# Reading a minibinder's interface with a thioesterase domain

The starting design is a 64-residue minibinder that lays its first strand alongside a target strand, with a loop and a helix packing nearby. Its target is a thioesterase domain-containing protein from unclassified Acidobacteriota, possibly just one domain of it. All structures and binding changes here are computed predictions, not observations.

Target sequence: MPIGEHFTQKRVEFHETDRVGMAHFSNYFRYMDTAVAEFFRALQLPGPLTRYWGGNEDDEMDWPYVNVSCDFKKPAQFDDLLQIHVWVRRIGNKSLTLGISFKKETEELAAGQMTIVCSIGTRGQPKTIEIPPQIRQAITVPSWYQQKQNSGQG

Starting binder: SSFSFTVNFGGEAINLDADDLVRLFEAWAEVMRDGRATVRIKGKRYEAVPDPDRPNAIVVRRIS

A model of the two together, with the target as the first chain:
Amino acid sequence: MPIGEHFTQKRVEFHETDRVGMAHFSNYFRYMDTAVAEFFRALQLPGPLTRYWGGNEDDEMDWPYVNVSCDFKKPAQFDDLLQIHVWVRRIGNKSLTLGISFKKETEELAAGQMTIVCSIGTRGQPKTIEIPPQIRQAITVPSWYQQKQNSGQG
Amino acid sequence: SSFSFTVNFGGEAINLDADDLVRLFEAWAEVMRDGRATVRIKGKRYEAVPDPDRPNAIVVRRIS
Repeated sequence: MPIGEHFTQKRVEFHETDRVGMAHFSNYFRYMDTAVAEFFRALQLPGPLTRYWGGNEDDEMDWPYVNVSCDFKKPAQFDDLLQIHVWVRRIGNKSLTLGISFKKETEELAAGQMTIVCSIGTRGQPKTIEIPPQIRQAITVPSWYQQKQNSGQG
Repeated sequence: SSFSFTVNFGGEAINLDADDLVRLFEAWAEVMRDGRATVRIKGKRYEAVPDPDRPNAIVVRRIS
């Protein structure tokens, strides 16, 4: 069954907050990175781990960014339990656009989007390729999001 | 209050970790304040400027 989304949780820890108990907006980037890694792990794909050491000499798959955006509405607070939702917004020939939502209960604190491209090769010389058929068949745009786009609602 | 942060990489795909995203956020803030910034990602230098077509967005291009 194709995978179009992933749900995870993150408890905001004291060391991630300032003196008044608020997490800096920059912490959302760490939360994003972790959530995207979990999504790729659920697909059994090589994911953001190769971004930390450049991979090895093999033709390892990677997903470099061409665009990232975030809408920061409200900072998280110490001990908040963030509900983090990653989903596929669009599947291109070589690219994947993901959405990310950060909620406390039902309140959205932040949302993000990134467009990443399928590549092979490591050591700073990646080559962009079309998403292989086996991977394309394993991913989907979730129906709730497809219907939202078809109805013209954002 | 809320704000938006957008980065486009001008035709280059870049491997980013969370620390790189923080650096880009700081560069974005500098561009909003000063009209431009430079940022180093994976040992390479990039120039960040406002995106003329999108408010609160920057375009980031490699310069070395």

Binder F3, F5, V7 and F9 form backbone hydrogen bonds with target F72, C70, V68 and V66, respectively. The binder's loop runs past target P64 and Y65, while its helix rests on target S26, F29, R30 and D33. Every swap is in the binder, and each mutant is built from and compared with the incumbent, the best design so far.

## 1. L16F

Loop residue L16 packs against target Y65, and its backbone hydrogen-bonds to target R51. Does predicted binding rise after L16F?

Result: No, it falls. The mutant has no reliable modelled placement. Phenylalanine keeps the hydrophobic character, but its rigid ring may fit less well beside target Y65.

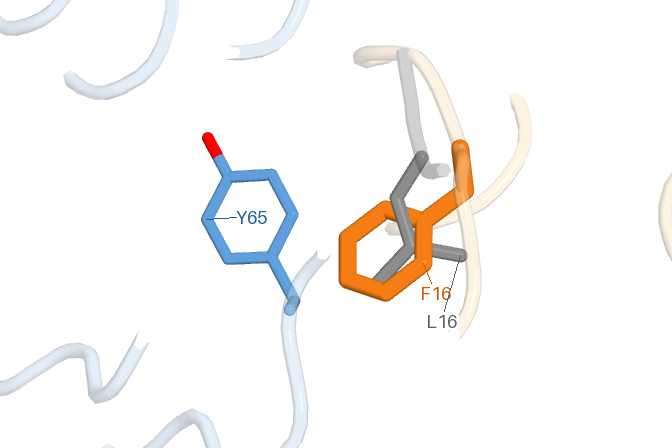
L16F beside target Y65, with the old side chain gray, the new one orange and target residues blue. In every panel, a dashed line is a polar contact in that particular model; the discussion ignores those that don't recur across predictions.

## 2. A13R/V22N

A13 in the loop touches target P64, and V22 in the helix touches target S26 and F29. Is A13R/V22N an upgrade?

Result: No, a predicted downgrade. R13 adds packing on target V117 and a hydrogen bond to target T128. However, N22 loses target F29, and binder N8 loses its hydrogen bond to target N67. Giving up hydrophobic contact may outweigh arginine's reach, though either swap could be responsible.

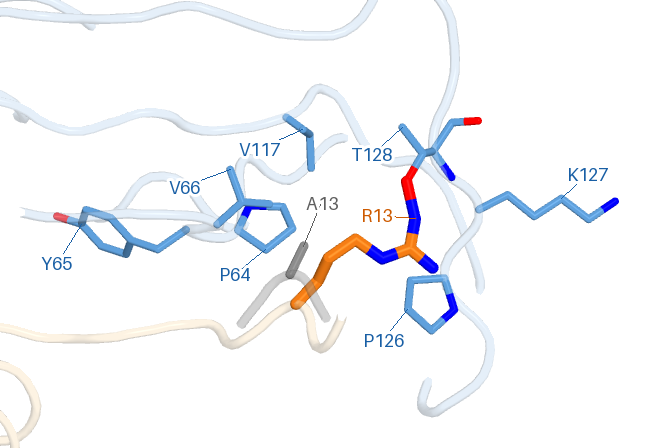
A13R with target P64, V117 and T128.

## 3. L16E/D17S

L16 lies against target Y65, while its loop neighbour D17 has no steady contact. How does L16E/D17S alter recognition of the target?

Result: Predicted recognition worsens sharply, and the binding position becomes uncertain. Charged glutamate is plausibly a poor substitute for leucine against an aromatic ring, although D17S may contribute.

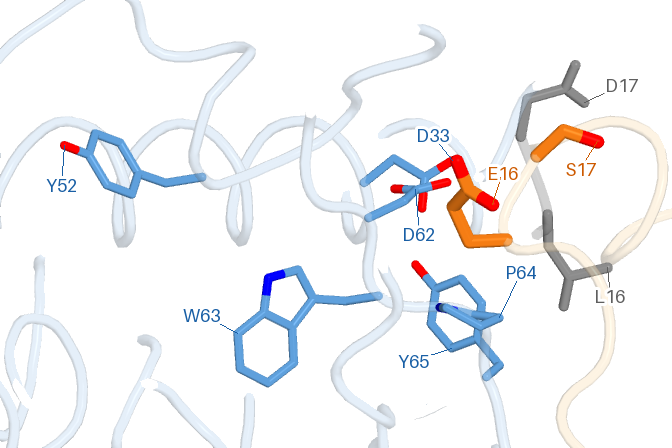
L16E/D17S near target W63, P64 and Y65.

## 4. T6N/L16N

On the strand, T6 touches target S69, and in the loop L16 contacts target Y65 and R51. What does T6N/L16N do to affinity?

Result: It lowers predicted affinity. N6 gains a hydrogen bond to target N67, but binder N8 loses its own. N16 keeps target Y65 but not R51, and the strand loses packing on target V68 and C70. The new polar contact apparently cannot offset these losses.

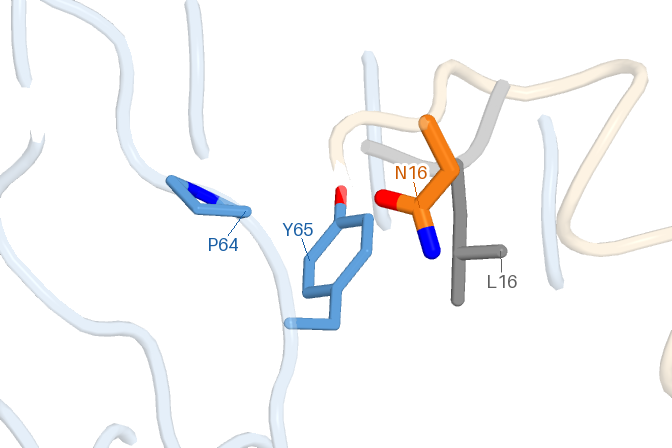
L16N beside target P64 and Y65.

## 5. L21Y/V22T

In the helix, L21 packs on target F29 and V68, and V22 on target S26 and F29. Might L21Y/V22T bind more poorly?

Result: Yes, poorer binding is expected. Y21 loses target V68, T22 only grazes target S26, and binder A18 leaves target R30 and D33. The bulkier ring or the added polarity may unseat the helix.

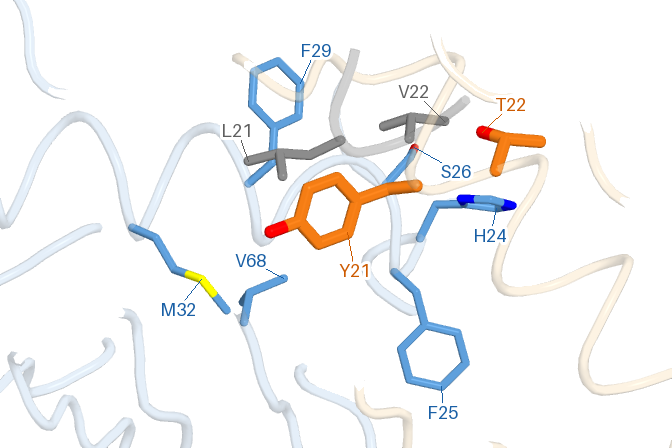
L21Y/V22T near target S26, F29 and V68.

## 6. F5N/F25V

Binder F5 on the strand and binder F25 on the helix both touch target F29 and F72, and F5 also packs on target C70. Is F5N/F25V a good or bad idea for binding?

Result: A bad idea, with a steep predicted drop and no dependable placement. Removing both rings probably hollows out the aromatic cluster shared by the two proteins.

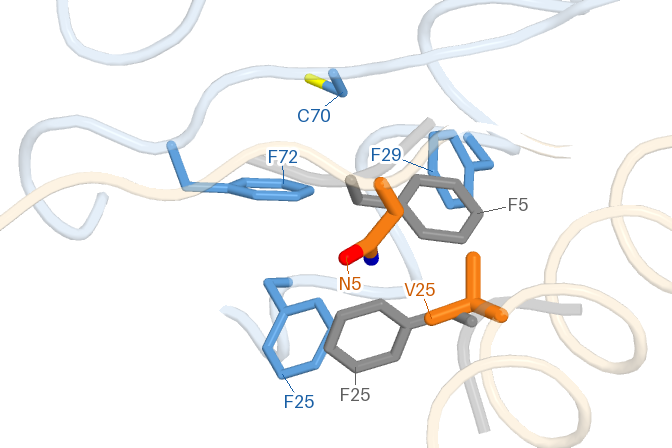
F5N/F25V near target F25, F29, C70 and F72.

## 7. L21D/K44R

L21 rests on target F29 and V68, whereas K44, on the third strand, has no steady contact. Does predicted binding rise after L21D/K44R?

Result: No, it falls heavily, leaving no clear binding position. K44R is conservative, so the likelier cause is aspartate's charge in a hydrophobic site.

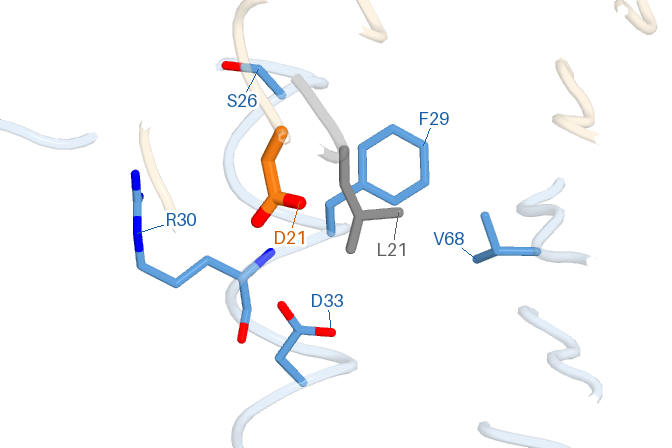
L21D near target F29, D33 and V68.

## 8. F3L/V7A

Strand residue F3 packs on target F25 and F72. V7 packs on target V68, and its backbone bonds to target N67 and V68. Is F3L/V7A an upgrade?

Result: Yes, a large predicted upgrade, and the mutant becomes the incumbent. L3 preserves the old contacts, while A7 retains only the backbone bond to target V68. Binder F5 shifts its packing from target C70 to V68. Smaller side chains may let the strand settle better, but neither swap is tested alone.

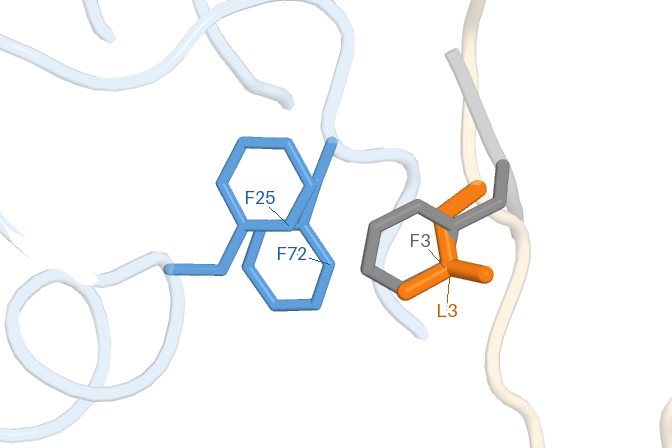
F3L against target F25 and F72.

## 9. E12N/L16Y

In the incumbent's loop, E12 brushes target Y65 and V66, and L16 packs on target Y65. How does E12N/L16Y alter recognition?

Result: Predicted recognition worsens greatly, with no trustworthy placement. Together with L16F, this suggests that rings fit position 16 poorly, though E12N could share the blame.

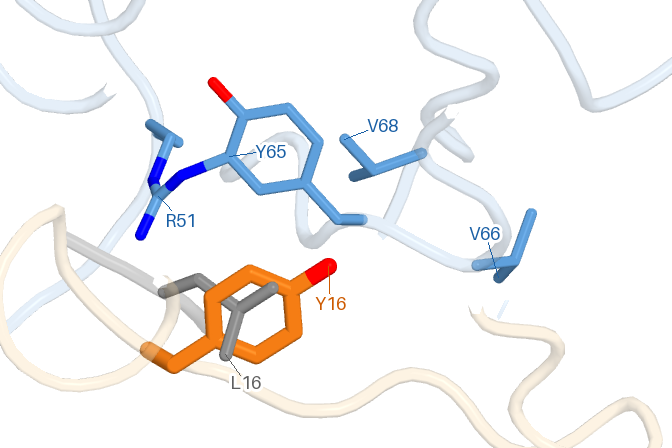
L16Y near target R51, Y65 and V66.

## 10. A13R/I14V

A13 touches target P64, and neighbouring I14 pairs its backbone with target Y65. What does A13R/I14V do to affinity?

Result: It lowers predicted affinity sharply, and the position on the target is unresolved. A13R now appears in two losing mutants, hinting that long, charged arginine suits this loop poorly.

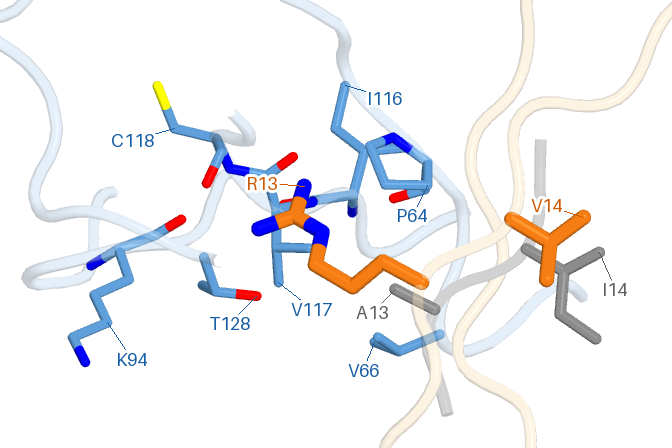
A13R/I14V laid onto the earlier design's pose, near target P64, V66, V117 and T128.

## 11. N15Y/A18H

Loop residue N15 hydrogen-bonds to target D62, and helix residue A18 packs on target R30 and D33. Might N15Y/A18H bind more poorly?

Result: No, binding should be similar, so the incumbent stays. Y15 trades the hydrogen bond for packing on target D62, P64 and P126. H18 adds target F29 and a backbone hydrogen bond to target D33. These gains may merely balance the lost bond.

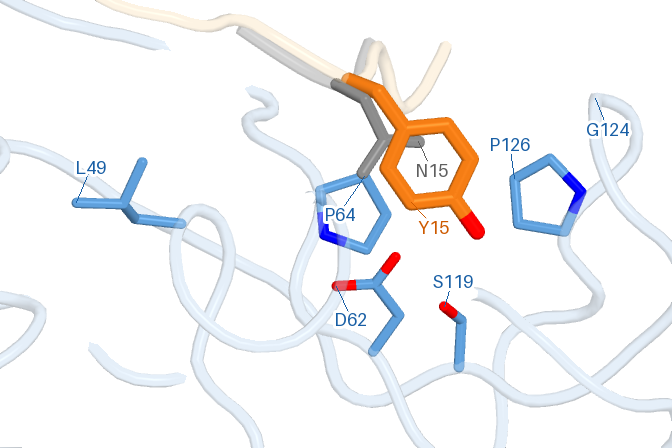
N15Y beside target D62, P64 and P126.

## 12. E12W/L21F

E12 skims target Y65 and V66, while L21 packs on target F29 and V68. Is E12W/L21F a good or bad idea?

Result: A bad idea, as predicted binding drops steeply. W12 still makes only glancing contact, while F21 adds target M32 and Y65. The contacts do not explain the loss, though crowding by a larger ring is possible.

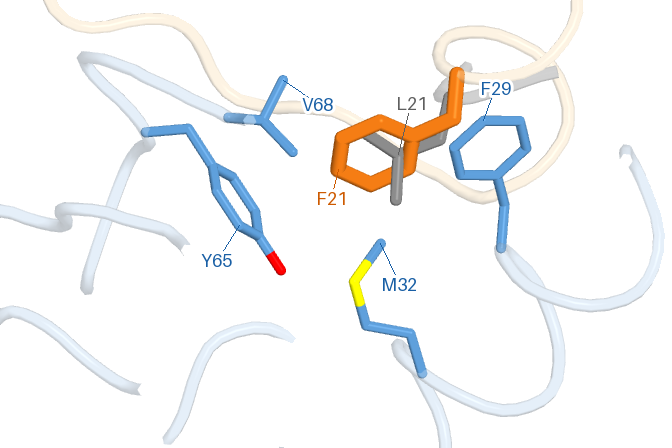
L21F among target F29, M32, Y65 and V68.

## 13. A7L/F9W

A7 pairs its backbone with target V68. F9 does so with target V66 and packs on target Y65, V66 and N67. Does predicted binding rise after A7L/F9W?

Result: No, it falls a long way, and no convincing complex emerges. Both swaps add bulk, which may hold the paired strands apart.

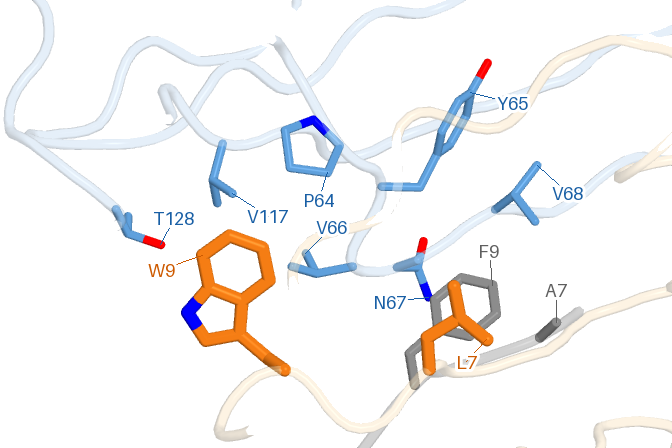
A7L/F9W laid onto the earlier design's pose, near target Y65, V66, N67 and V68.

## 14. T6I/V22I

T6 touches target S69, and V22 touches target S26 and F29. Is T6I/V22I an upgrade?

Result: Yes, a predicted upgrade, making this the incumbent. I6 keeps target S69, and I22 extends its packing to target R30. Binder F5 also gains target S69, and binder F25 gains target S26. Extra hydrophobic surface probably helps, though the credit cannot be divided between the swaps.

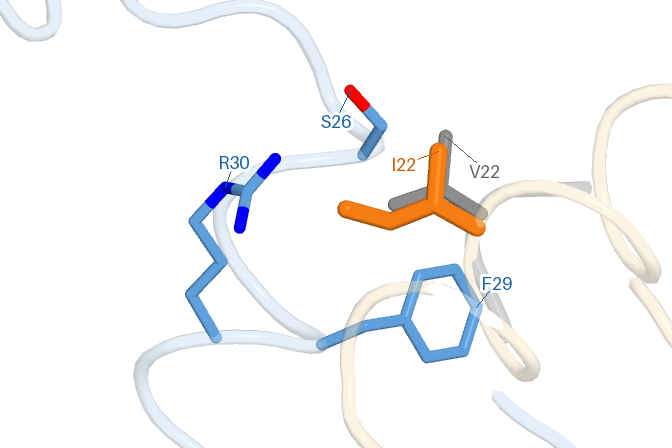
V22I against target S26, F29 and R30.

## 15. A7D/N15Q

A7 pairs with target V68, while N15 hydrogen-bonds to target D62 and now packs on target P64. How does A7D/N15Q alter recognition?

Result: Predicted recognition becomes much worse, and the placement is unreliable. Aspartate may bury a charge beside target V68, and longer glutamine may miss the bond to target D62.

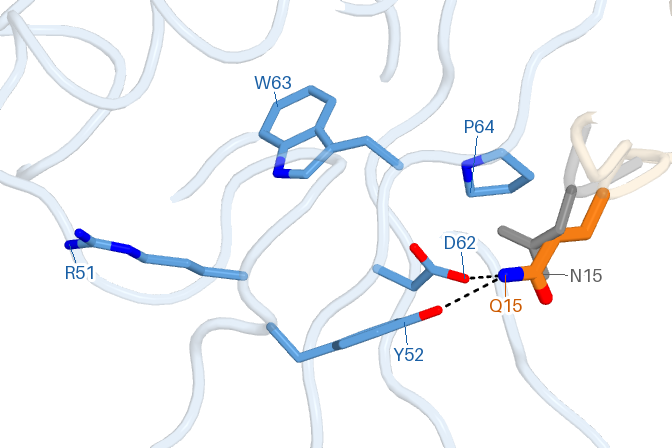
N15Q near target D62, W63 and P64.

## 16. I6V/N15V

I6 lies on target S69, and N15 contacts target D62 and P64. What does I6V/N15V do to affinity?

Result: It greatly lowers predicted affinity, with no settled binding position. Valine's side chain cannot hydrogen-bond and, unlike tyrosine at position 15, may offer little compensating surface. Shortening I6 could also matter.

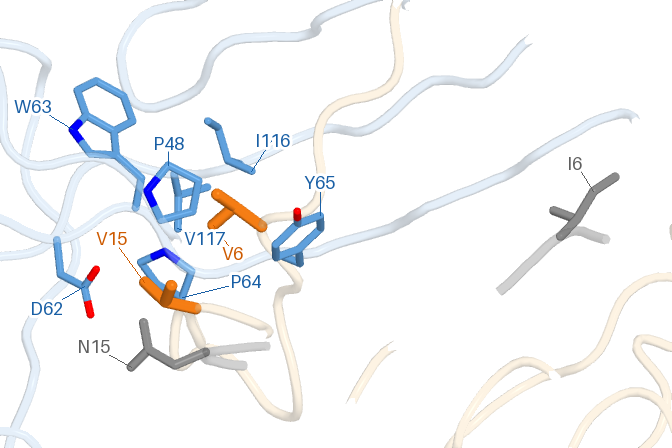
I6V/N15V laid onto the earlier design's pose, near target D62, P64 and Y65.

## 17. I14V

I14 meets the target through a backbone hydrogen bond to target Y65. Might I14V bind more poorly?

Result: No, it should bind better, and it becomes the incumbent. V14 keeps that bond, while packing on target N67 passes from binder F9 to N8. These small shifts do not clearly explain the gain. The result does point to A13R as the problem in mutant 10, although the background has since changed.

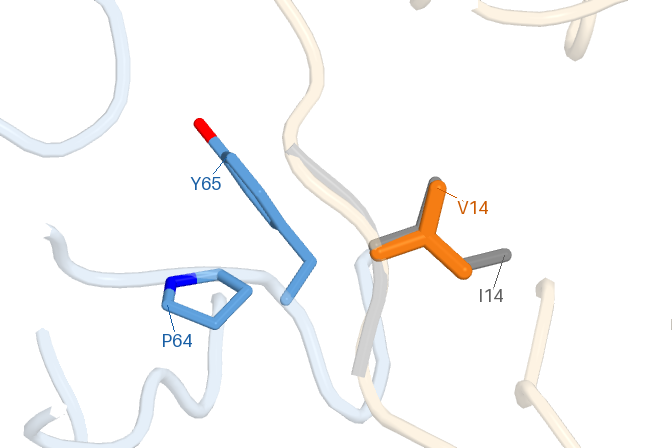
I14V beside target P64 and Y65.

## 18. L16S

L16 still packs on target Y65. Is L16S a good or bad idea?

Result: A bad idea, with a large predicted drop. S16 still touches target Y65, and binder A7 gains a backbone bond to target N67. However, binder F5, N8 and N15 lose packing on target S69, N67 and P64, respectively. Leucine's size and hydrophobicity may brace both loop and strand.

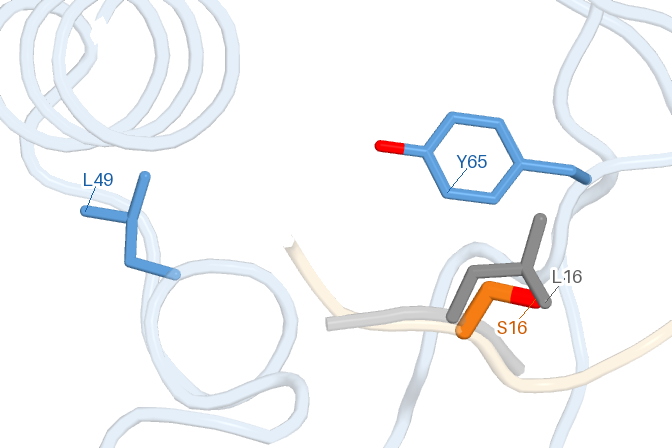
L16S near target L49 and Y65.

## 19. I22Q/F25L

In the helix, I22 packs on target S26, F29 and R30, and binder F25 on target F25, F29 and F72. Does predicted binding rise after I22Q/F25L?

Result: No, it falls. Q22 keeps only target S26, and L25 loses target F25. Both swaps thin the helix's cover of the aromatic patch, a likely reason for the decline.

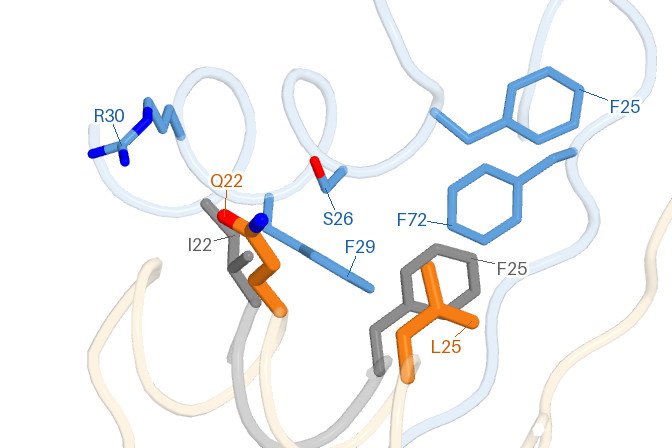
I22Q/F25L near target F25, S26, F29, R30 and F72.

## The final design

The best design is mutant 17, which carries F3L/T6I/V7A/I14V/V22I. It has a confidently modelled interface and is predicted to bind far better than the start.

Final binder: SSLSFIANFGGEAVNLDADDLIRLFEAWAEVMRDGRATVRIKGKRYEAVPDPDRPNAIVVRRIS

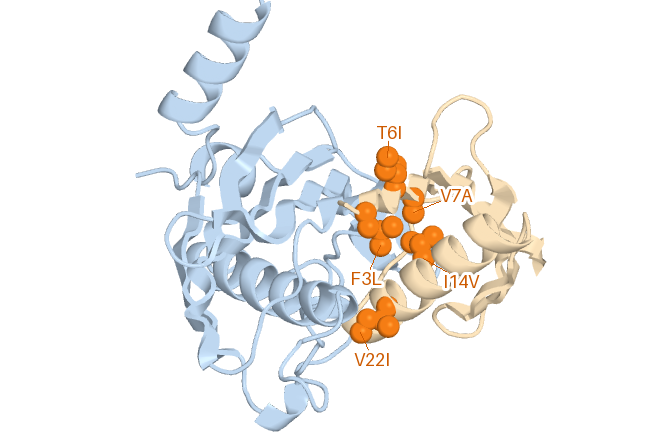
The final complex, with the target pale blue, the binder pale orange and the side chains that differ from the start as orange spheres.

## What this target wants

The predictions favor a binder strand whose backbone pairs with target V66, V68, C70 and F72. The preferred side chains are leucine at binder position 3, isoleucine at 6 and alanine at 7, with phenylalanine retained at 5 and 9. In the helix, they favor hydrophobic L21, I22 and F25 covering target F29 and its neighbours.

In the loop, they favor compact A13 and V14, N15 bonding to target D62, and L16 against target Y65. Every mutant replacing L16 fares worse, whether the newcomer is aromatic, polar or charged.

The predictions argue against bulk or charge at binder positions 7, 13 and 21, polar residues at 22, and removing the rings at 5 and 25. Most of this evidence comes from paired swaps, so individual preferences remain tentative. Additional contacts alone do not ensure better predicted binding, and a close fit seems to matter more.